Recognition of MraZ by a helical minibinder

The starting design was an 88-residue helical minibinder modelled against the transcriptional regulator MraZ from the Terrabacteria group. All structures and binding outcomes described here were predicted by computer, not measured.

Target sequence: MFLGTYRHAVDAKGRLAIPARLRERLPEGSVISKGAEGCLRIYPPEEWTREQGEQRLTSLSPAEARRLARMMFGAARECEFDAQGRIVLSADHRSYAGISSTAWVVGVNNVIEIWNDEDWRRIGEATPEEYTRVQDQVAERRRSIDR

Starting binder sequence: SEIERKLEKIIRALEIAINNFKENIKTLDKKTRKNYEFFLKVAQKALEYAKNGELEKVKELLEKYRERARRVSALIAAHVDKILGKGA

Modelled complex:
Amino acid sequence: MFLGTYRHAVDAKGRLAIPARLRERLPEGSVISKGAEGCLRIYPPEEWTREQGEQRLTSLSPAEARRLARMMFGAARECEFDAQGRIVLSADHRSYAGISSTAWVVGVNNVIEIWNDEDWRRIGEATPEEYTRVQDQVAERRRSIDR
Amino acid sequence: SEIERKLEKIIRALEIAINNFKENIKTLDKKTRKNYEFFLKVAQKALEYAKNGELEKVKELLEKYRERARRVSALIAAHVDKILGKGA
Repeated sequence: MFLGTYRHAVDAKGRLAIPARLRERLPEGSVISKGAEGCLRIYPPEEWTREQGEQRLTSLSPAEARRLARMMFGAARECEFDAQGRIVLSADHRSYAGISSTAWVVGVNNVIEIWNDEDWRRIGEATPEEYTRVQDQVAERRRSIDR
Repeated sequence: SEIERKLEKIIRALEIAINNFKENIKTLDKKTRKNYEFFLKVAQKALEYAKNGELEKVKELLEKYRERARRVSALIAAHVDKILGKGA
């Protein structure tokens, strides 16, 4: 389980420190790739396999399936930490996520997410009102599924 | 034909894997990089077979290294399994 929100600098070579608290729970062979809403995601190997999307892929058109495959496989990178606990964010990943000099590293239960400063402040942080609205939507969806 | 369609899908998956392996090599500087260099060569040879219409040689080559891929990298293994049509 990954928890917590951390703000770190990204150096000129694109290196980003992953907090030791999160990093110590990442198995060897973890994968970083593009995530939803313009973030990056670090997956443990088991989560990477699950994310390859057993049930969701069956509803995609052929063109959508090809695009997803490019994102899941083409953009995926092996996580390798240096002696200081940093990973290299590729130029493609930094461009996708809008990351330049600062990034937010966020534990999200089964994965780690990496956000730029602007997106995190707008999308990633929940206000009390947003939190309630999302919980209400989940409750509505549960009632429709259970019926 | 059905064989030609299978080869087209395999060629596309091999091209994705080759590009992915090349991109990983750029950022890796441990023995993990050497695993990617090895599998890049395997994928390039498989692509050559696929472009020559040699479907069974593609399968034989990738099956030969399937267990090695699983031992060294989940990402490499996922590429190999996708090309072999094994998933879930």

Binder helices 1 and 4 lay against target F73 and the loop following it. From helix 1, N20 and N24 hydrogen-bonded to the target backbone at F73, A76 and E78, while L75 of helix 4 rested against target W48, A76 and R77. Binder Y36 and S73 also hydrogen-bonded to target E78. Each mutant was compared with the parent, meaning the best design up to that point.

(1) N24W replaced the helix 1 asparagine that bonded to the backbone of target A76 and E78 and touched R77. The mutant underperformed severely in silico. No reliable pose emerged, probably because a bulky indole could not reproduce the small amide's hydrogen bonds.

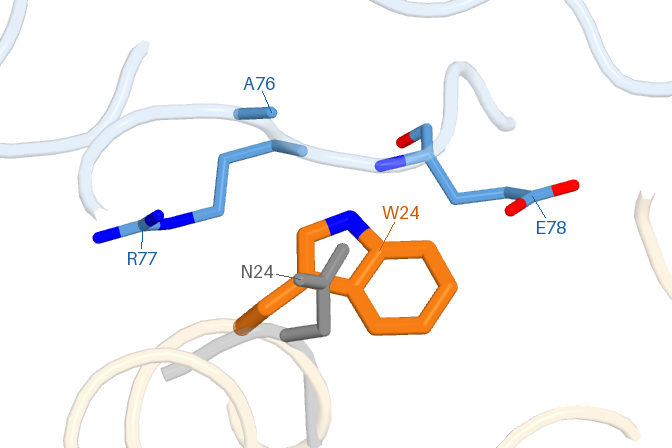
N24W overlaid on the parent's pose near target A76, R77 and E78, with the old side chain gray, the new one orange and target residues blue. Each close-up shows one of several predicted models, with close polar atoms joined by dashes; a bond that most other predictions lack is treated as absent in the text.

(2) E23Y changed the neighbouring glutamate, which lay against target R77. In silico, this mutant fell far short of the parent. It could not be placed with confidence, so the cause was uncertain, though losing an acid beside arginine may have contributed.

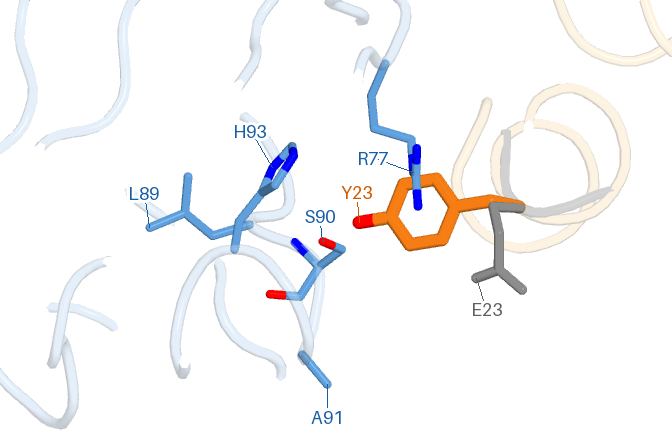
E23Y overlaid on the parent's pose near target R77, L89, S90, A91 and H93.

(3) A78E altered a helix 4 alanine that grazed target W48, Q52 and F73. The mutant underperformed by a wide computed margin. Its position was unresolved; this largely aromatic niche may have had little room for a longer, charged side chain.

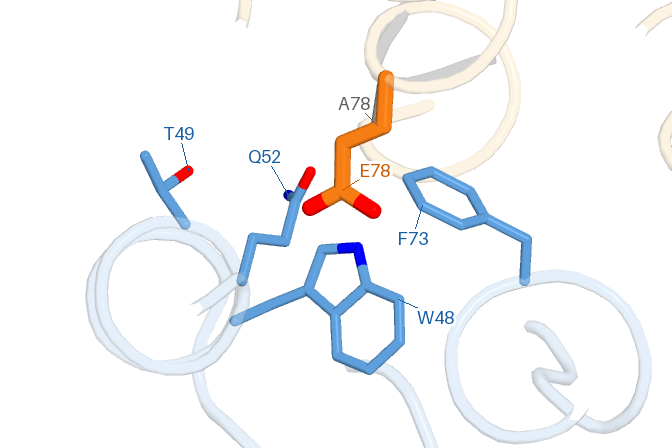
A78E overlaid on the parent's pose near target W48, T49, Q52 and F73.

(4) E23D shortened the binder acid that touched target R77. The mutant performed on a par with the parent in silico and was set aside. Aspartate formed a salt bridge with R77, suggesting that either acid could serve here.

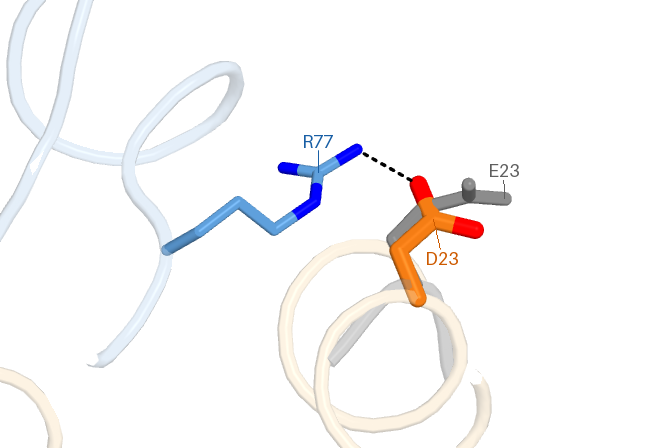
E23D beside target R77.

(5) R12D reversed the charge of a helix 1 residue with no persistent target contact. The mutant outperformed the parent in silico and replaced it. Aspartate also lacked a steady partner, although binder T32 gained a hydrogen bond to target E80. Local contacts did not explain the gain, but an acid may have better suited the arginine-rich target helix nearby.

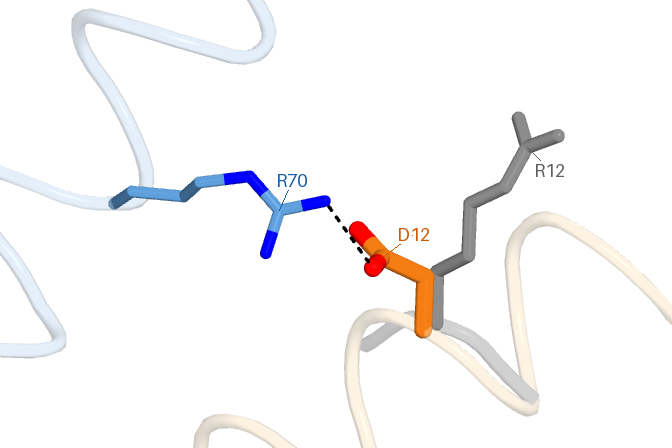
R12D near target R70.

(6) K82F exchanged a helix 4 lysine that leaned on target F73. This mutant greatly outperformed the parent in silico and was carried forward. The ring nestled among target L57, L68, A69, M72 and F73, probably burying a hydrophobic patch that lysine covered poorly. Binder E8 and K9 also reached target P62, and K9 bonded to the backbone of target L60, while binder N20 lost a bond to target G74.

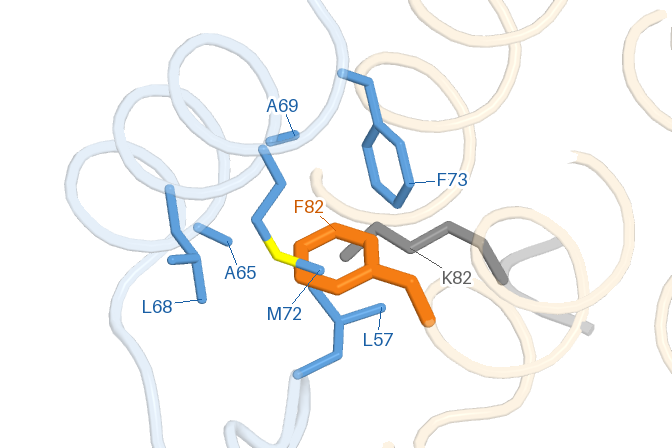
K82F among target L57, A65, L68, A69, M72 and F73.

(7) D29S changed a binder loop residue whose backbone hydrogen-bonded to target E80. Computed performance was essentially unchanged, and the parent stayed. Serine kept that bond and added another to E80, without evident benefit.

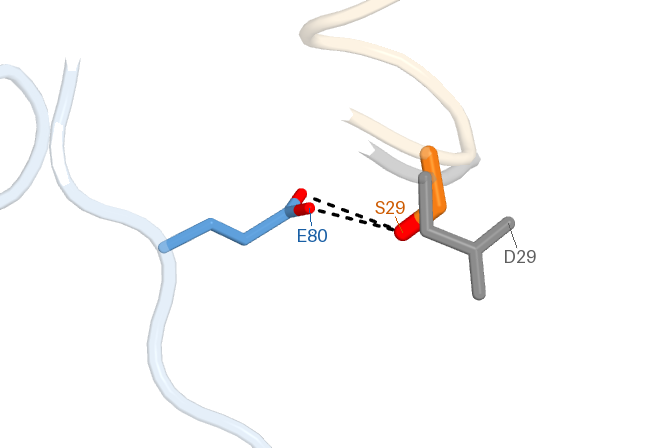
D29S beside target E80.

(8) S73K replaced a binder loop serine that hydrogen-bonded to target E78. The mutant underperformed heavily in silico. Lysine formed a salt bridge with target E28 and still touched E78, but the hydrogen bond was gone. Binder D29 came close to the like-charged target E80, and binder E8 and K9 lost contacts, suggesting that the longer side chain shifted the binder.

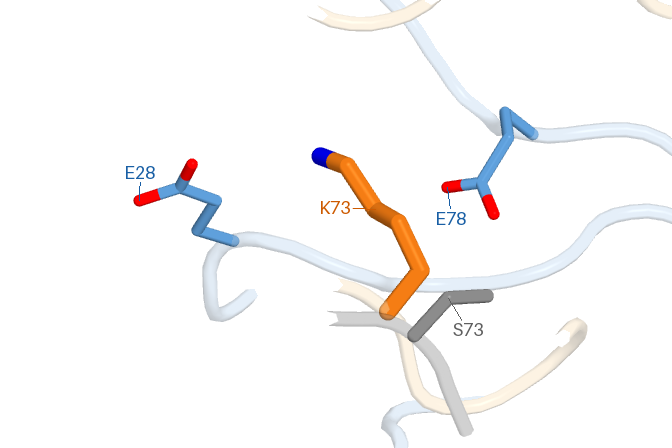
S73K with target E28 and E78.

(9) Y36N removed a helix 2 tyrosine that both lay against target E78 and hydrogen-bonded to it. The mutant underperformed in silico. Asparagine supplied the bond without the packing, and binder N24 lost its bond to target A76. The ring had probably helped seat this target loop.

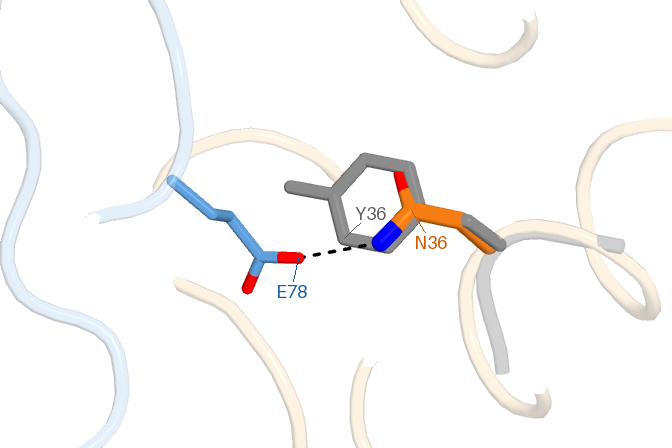
Y36N beside target E78.

(10) K86L changed a helix 4 lysine that had no lasting contact with the target. Outperforming in silico, the mutant became the parent. Leucine only brushed target L57 and A65, while binder R5 gained contact with target P62. A nonpolar residue may have better suited the rim of the hydrophobic patch, although such light contacts were thin evidence.

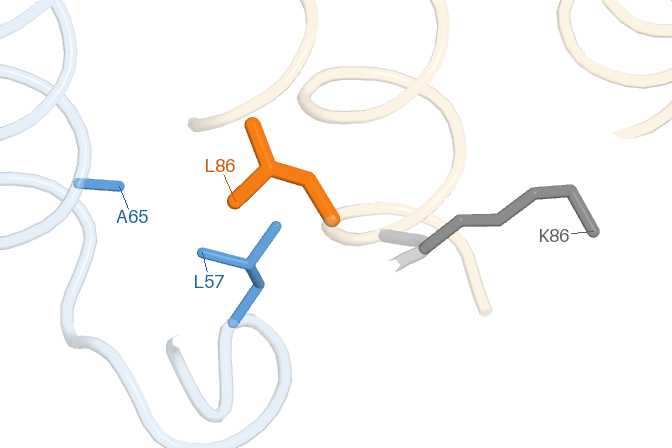
K86L near target L57 and A65, with the earlier binder overlaid on the mutant's pose.

(11) E23Y was made in this newer parent, where the glutamate held target R77 through a salt bridge and a backbone hydrogen bond. The mutant underperformed in silico. Tyrosine lay against R77 with neither bond, and binder N24 lost its bond to target A76. Together with the earlier mutants at this position, this suggested a preference for negative charge.

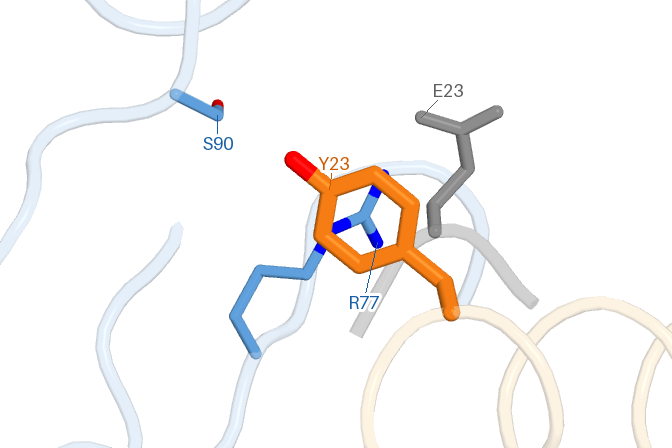
E23Y with target R77 and S90.

(12) A74K lengthened a helix 4 residue resting on target P45. The mutant roughly matched the parent in silico and was not retained. Lysine touched target G29 as well as P45, so this position apparently had room to spare.

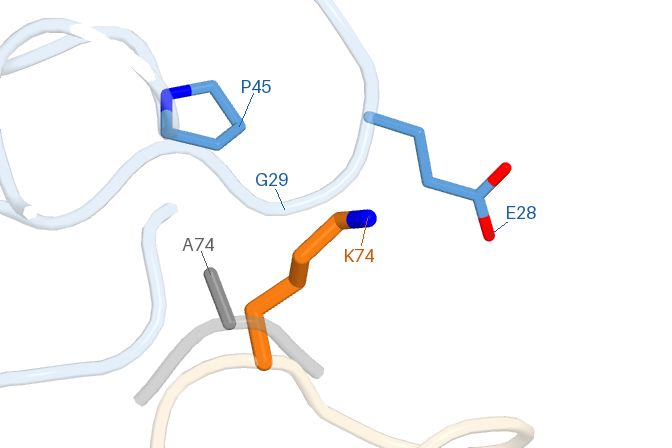
A74K near target E28, G29 and P45.

(13) L75K put a charge in place of the helix 4 leucine lodged among target W48, F73, A76 and R77. In silico, the mutant underperformed sharply. Lysine lost contact with W48 and R77 and bonded to the backbone of F73 and A76, while binder N20 lost its bonds to those same residues. The amine seemed to compete with the binder's own asparagine, besides sacrificing nonpolar packing.

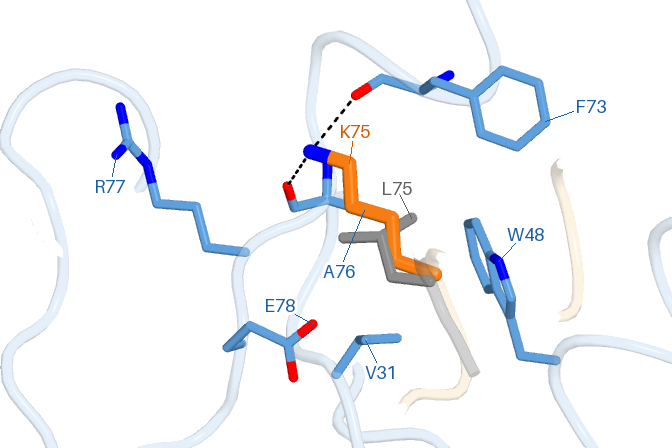
L75K among target V31, W48, F73, A76, R77 and E78.

(14) K9F replaced a helix 1 lysine that bonded to the backbone of target L60 and ran alongside S61, P62 and A65. A large computed decline followed. The ring touched only P62, and binder F82 lost contact with target L57. Lysine may have held this target loop in a position that supported the adjacent hydrophobic patch.

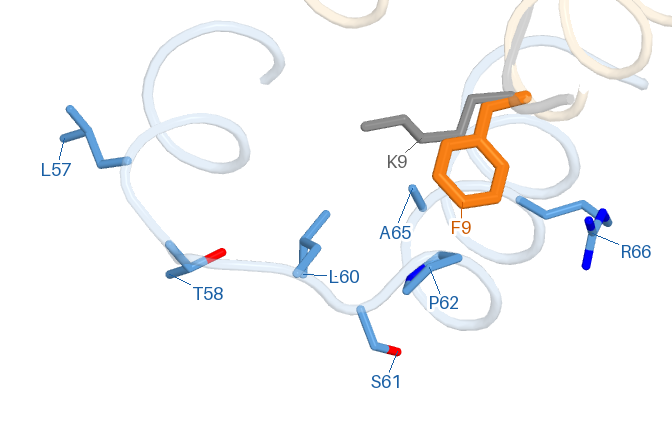
K9F near target L57, L60, S61, P62 and A65.

(15) F82Q substituted an amide for the binder ring that contacted target L57, L68, A69, M72 and F73. The mutant greatly underperformed in silico. Glutamine merely skimmed A69 and F73. Both it and lysine had fared far worse than phenylalanine, pointing to a need for nonpolar bulk.

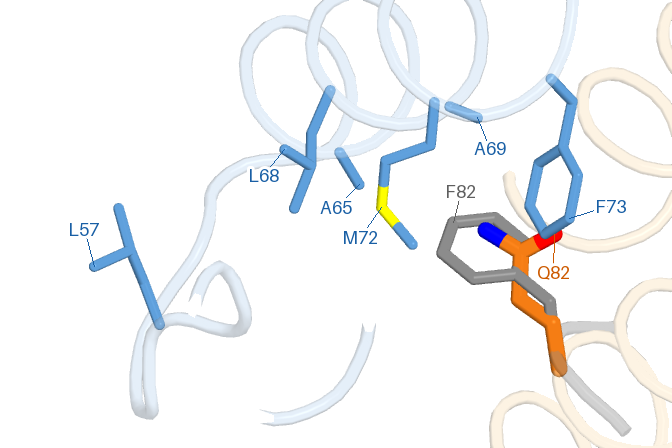
F82Q among target L57, A65, L68, A69, M72 and F73.

(16) K9Q neutralized the binder lysine that bonded to target L60 and touched S61, P62 and A65. The parent far outperformed this mutant in silico. Glutamine bonded to the backbone of L60 and S61 and still touched P62 and A65, so its own contacts hardly explained the loss. As with K9F, binder F82 parted from target L57, hinting that lysine's reach or charge mattered.

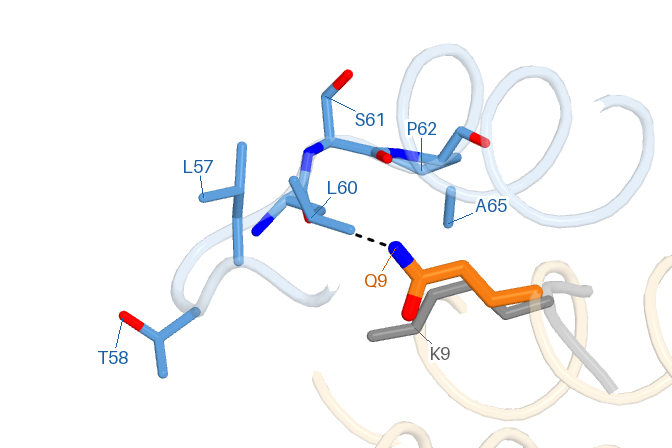
K9Q near target L57, L60, S61, P62 and A65.

(17) A88S added a hydroxyl to the binder's terminal residue, which scarcely reached target T58. The computed outcome was about level, and the parent was kept. Serine made the same glancing contact, probably too peripheral to matter.

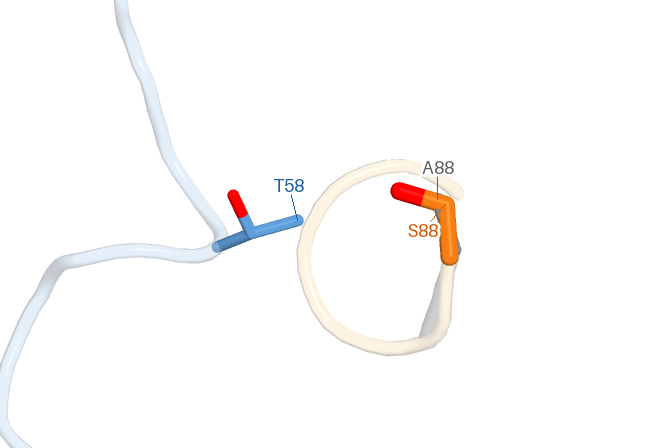
A88S near target T58.

(18) R5L replaced a helix 1 arginine lying against target P62. The mutant was comparable to the parent in silico and was not adopted. Leucine preserved the contact, which apparently required no charge.

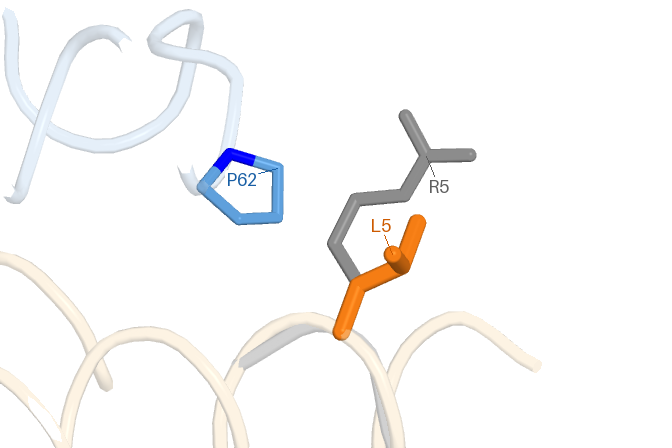
R5L beside target P62.

(19) E8D shortened a helix 1 glutamate that also touched target P62. Performance in silico was much the same, leaving the parent in place. Aspartate had no regular target partner, suggesting that this contact was dispensable.

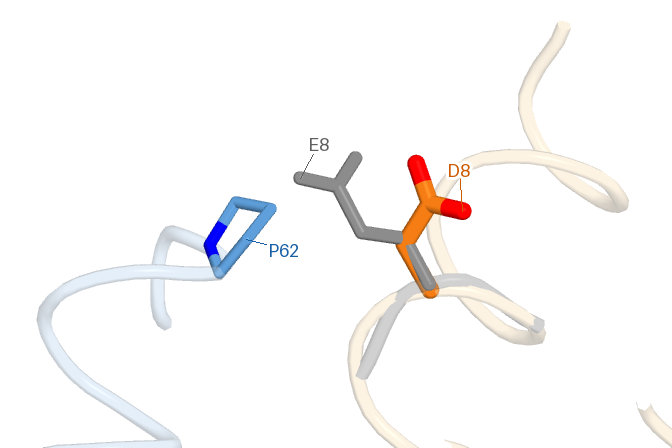
E8D near target P62.

The best design carried R12D, K82F and K86L. It far outperformed the start in silico and had a confidently predicted interface, in which binder D12 formed a salt bridge with target R66 that had not been evident when the mutation was introduced.

Final binder sequence: SEIERKLEKIIDALEIAINNFKENIKTLDKKTRKNYEFFLKVAQKALEYAKNGELEKVKELLEKYRERARRVSALIAAHVDFILGLGA

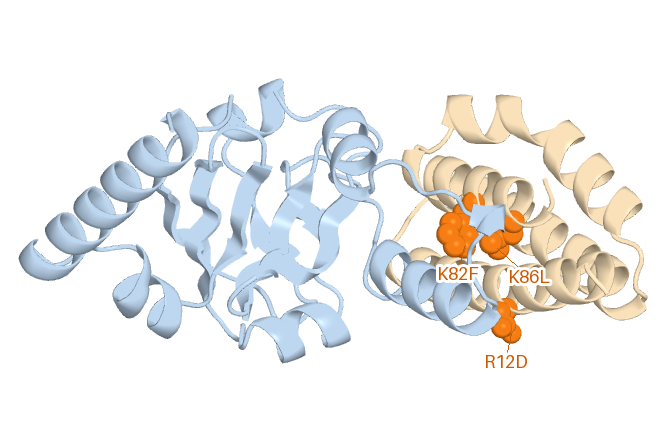
The final complex, with the target pale blue, the binder pale orange and side chains differing from the start shown as orange spheres.

Against MraZ, the predictions favored a hydrophobic face on binder helix 4: phenylalanine at 82 in the patch around target M72 and F73, leucine at 75 against target W48, a small alanine at 78 and leucine at 86 on the rim. Around it they favored closely fitted polar groups, with binder N20 and N24 on the target backbone, binder Y36 and S73 on target E78, and binder K9 at target L60. Acids at binder positions 12 and 23 complemented target R66 and R77, while binder positions 5, 8, 29, 74 and 88 tolerated the mutations tried. The predictions disfavored charged or polar replacements at binder positions 75, 78 and 82, bulk at 24 or 73, and loss of the lysine at 9, the acid at 23 or the ring at 36, even when the replacement made a hydrogen bond or salt bridge of its own.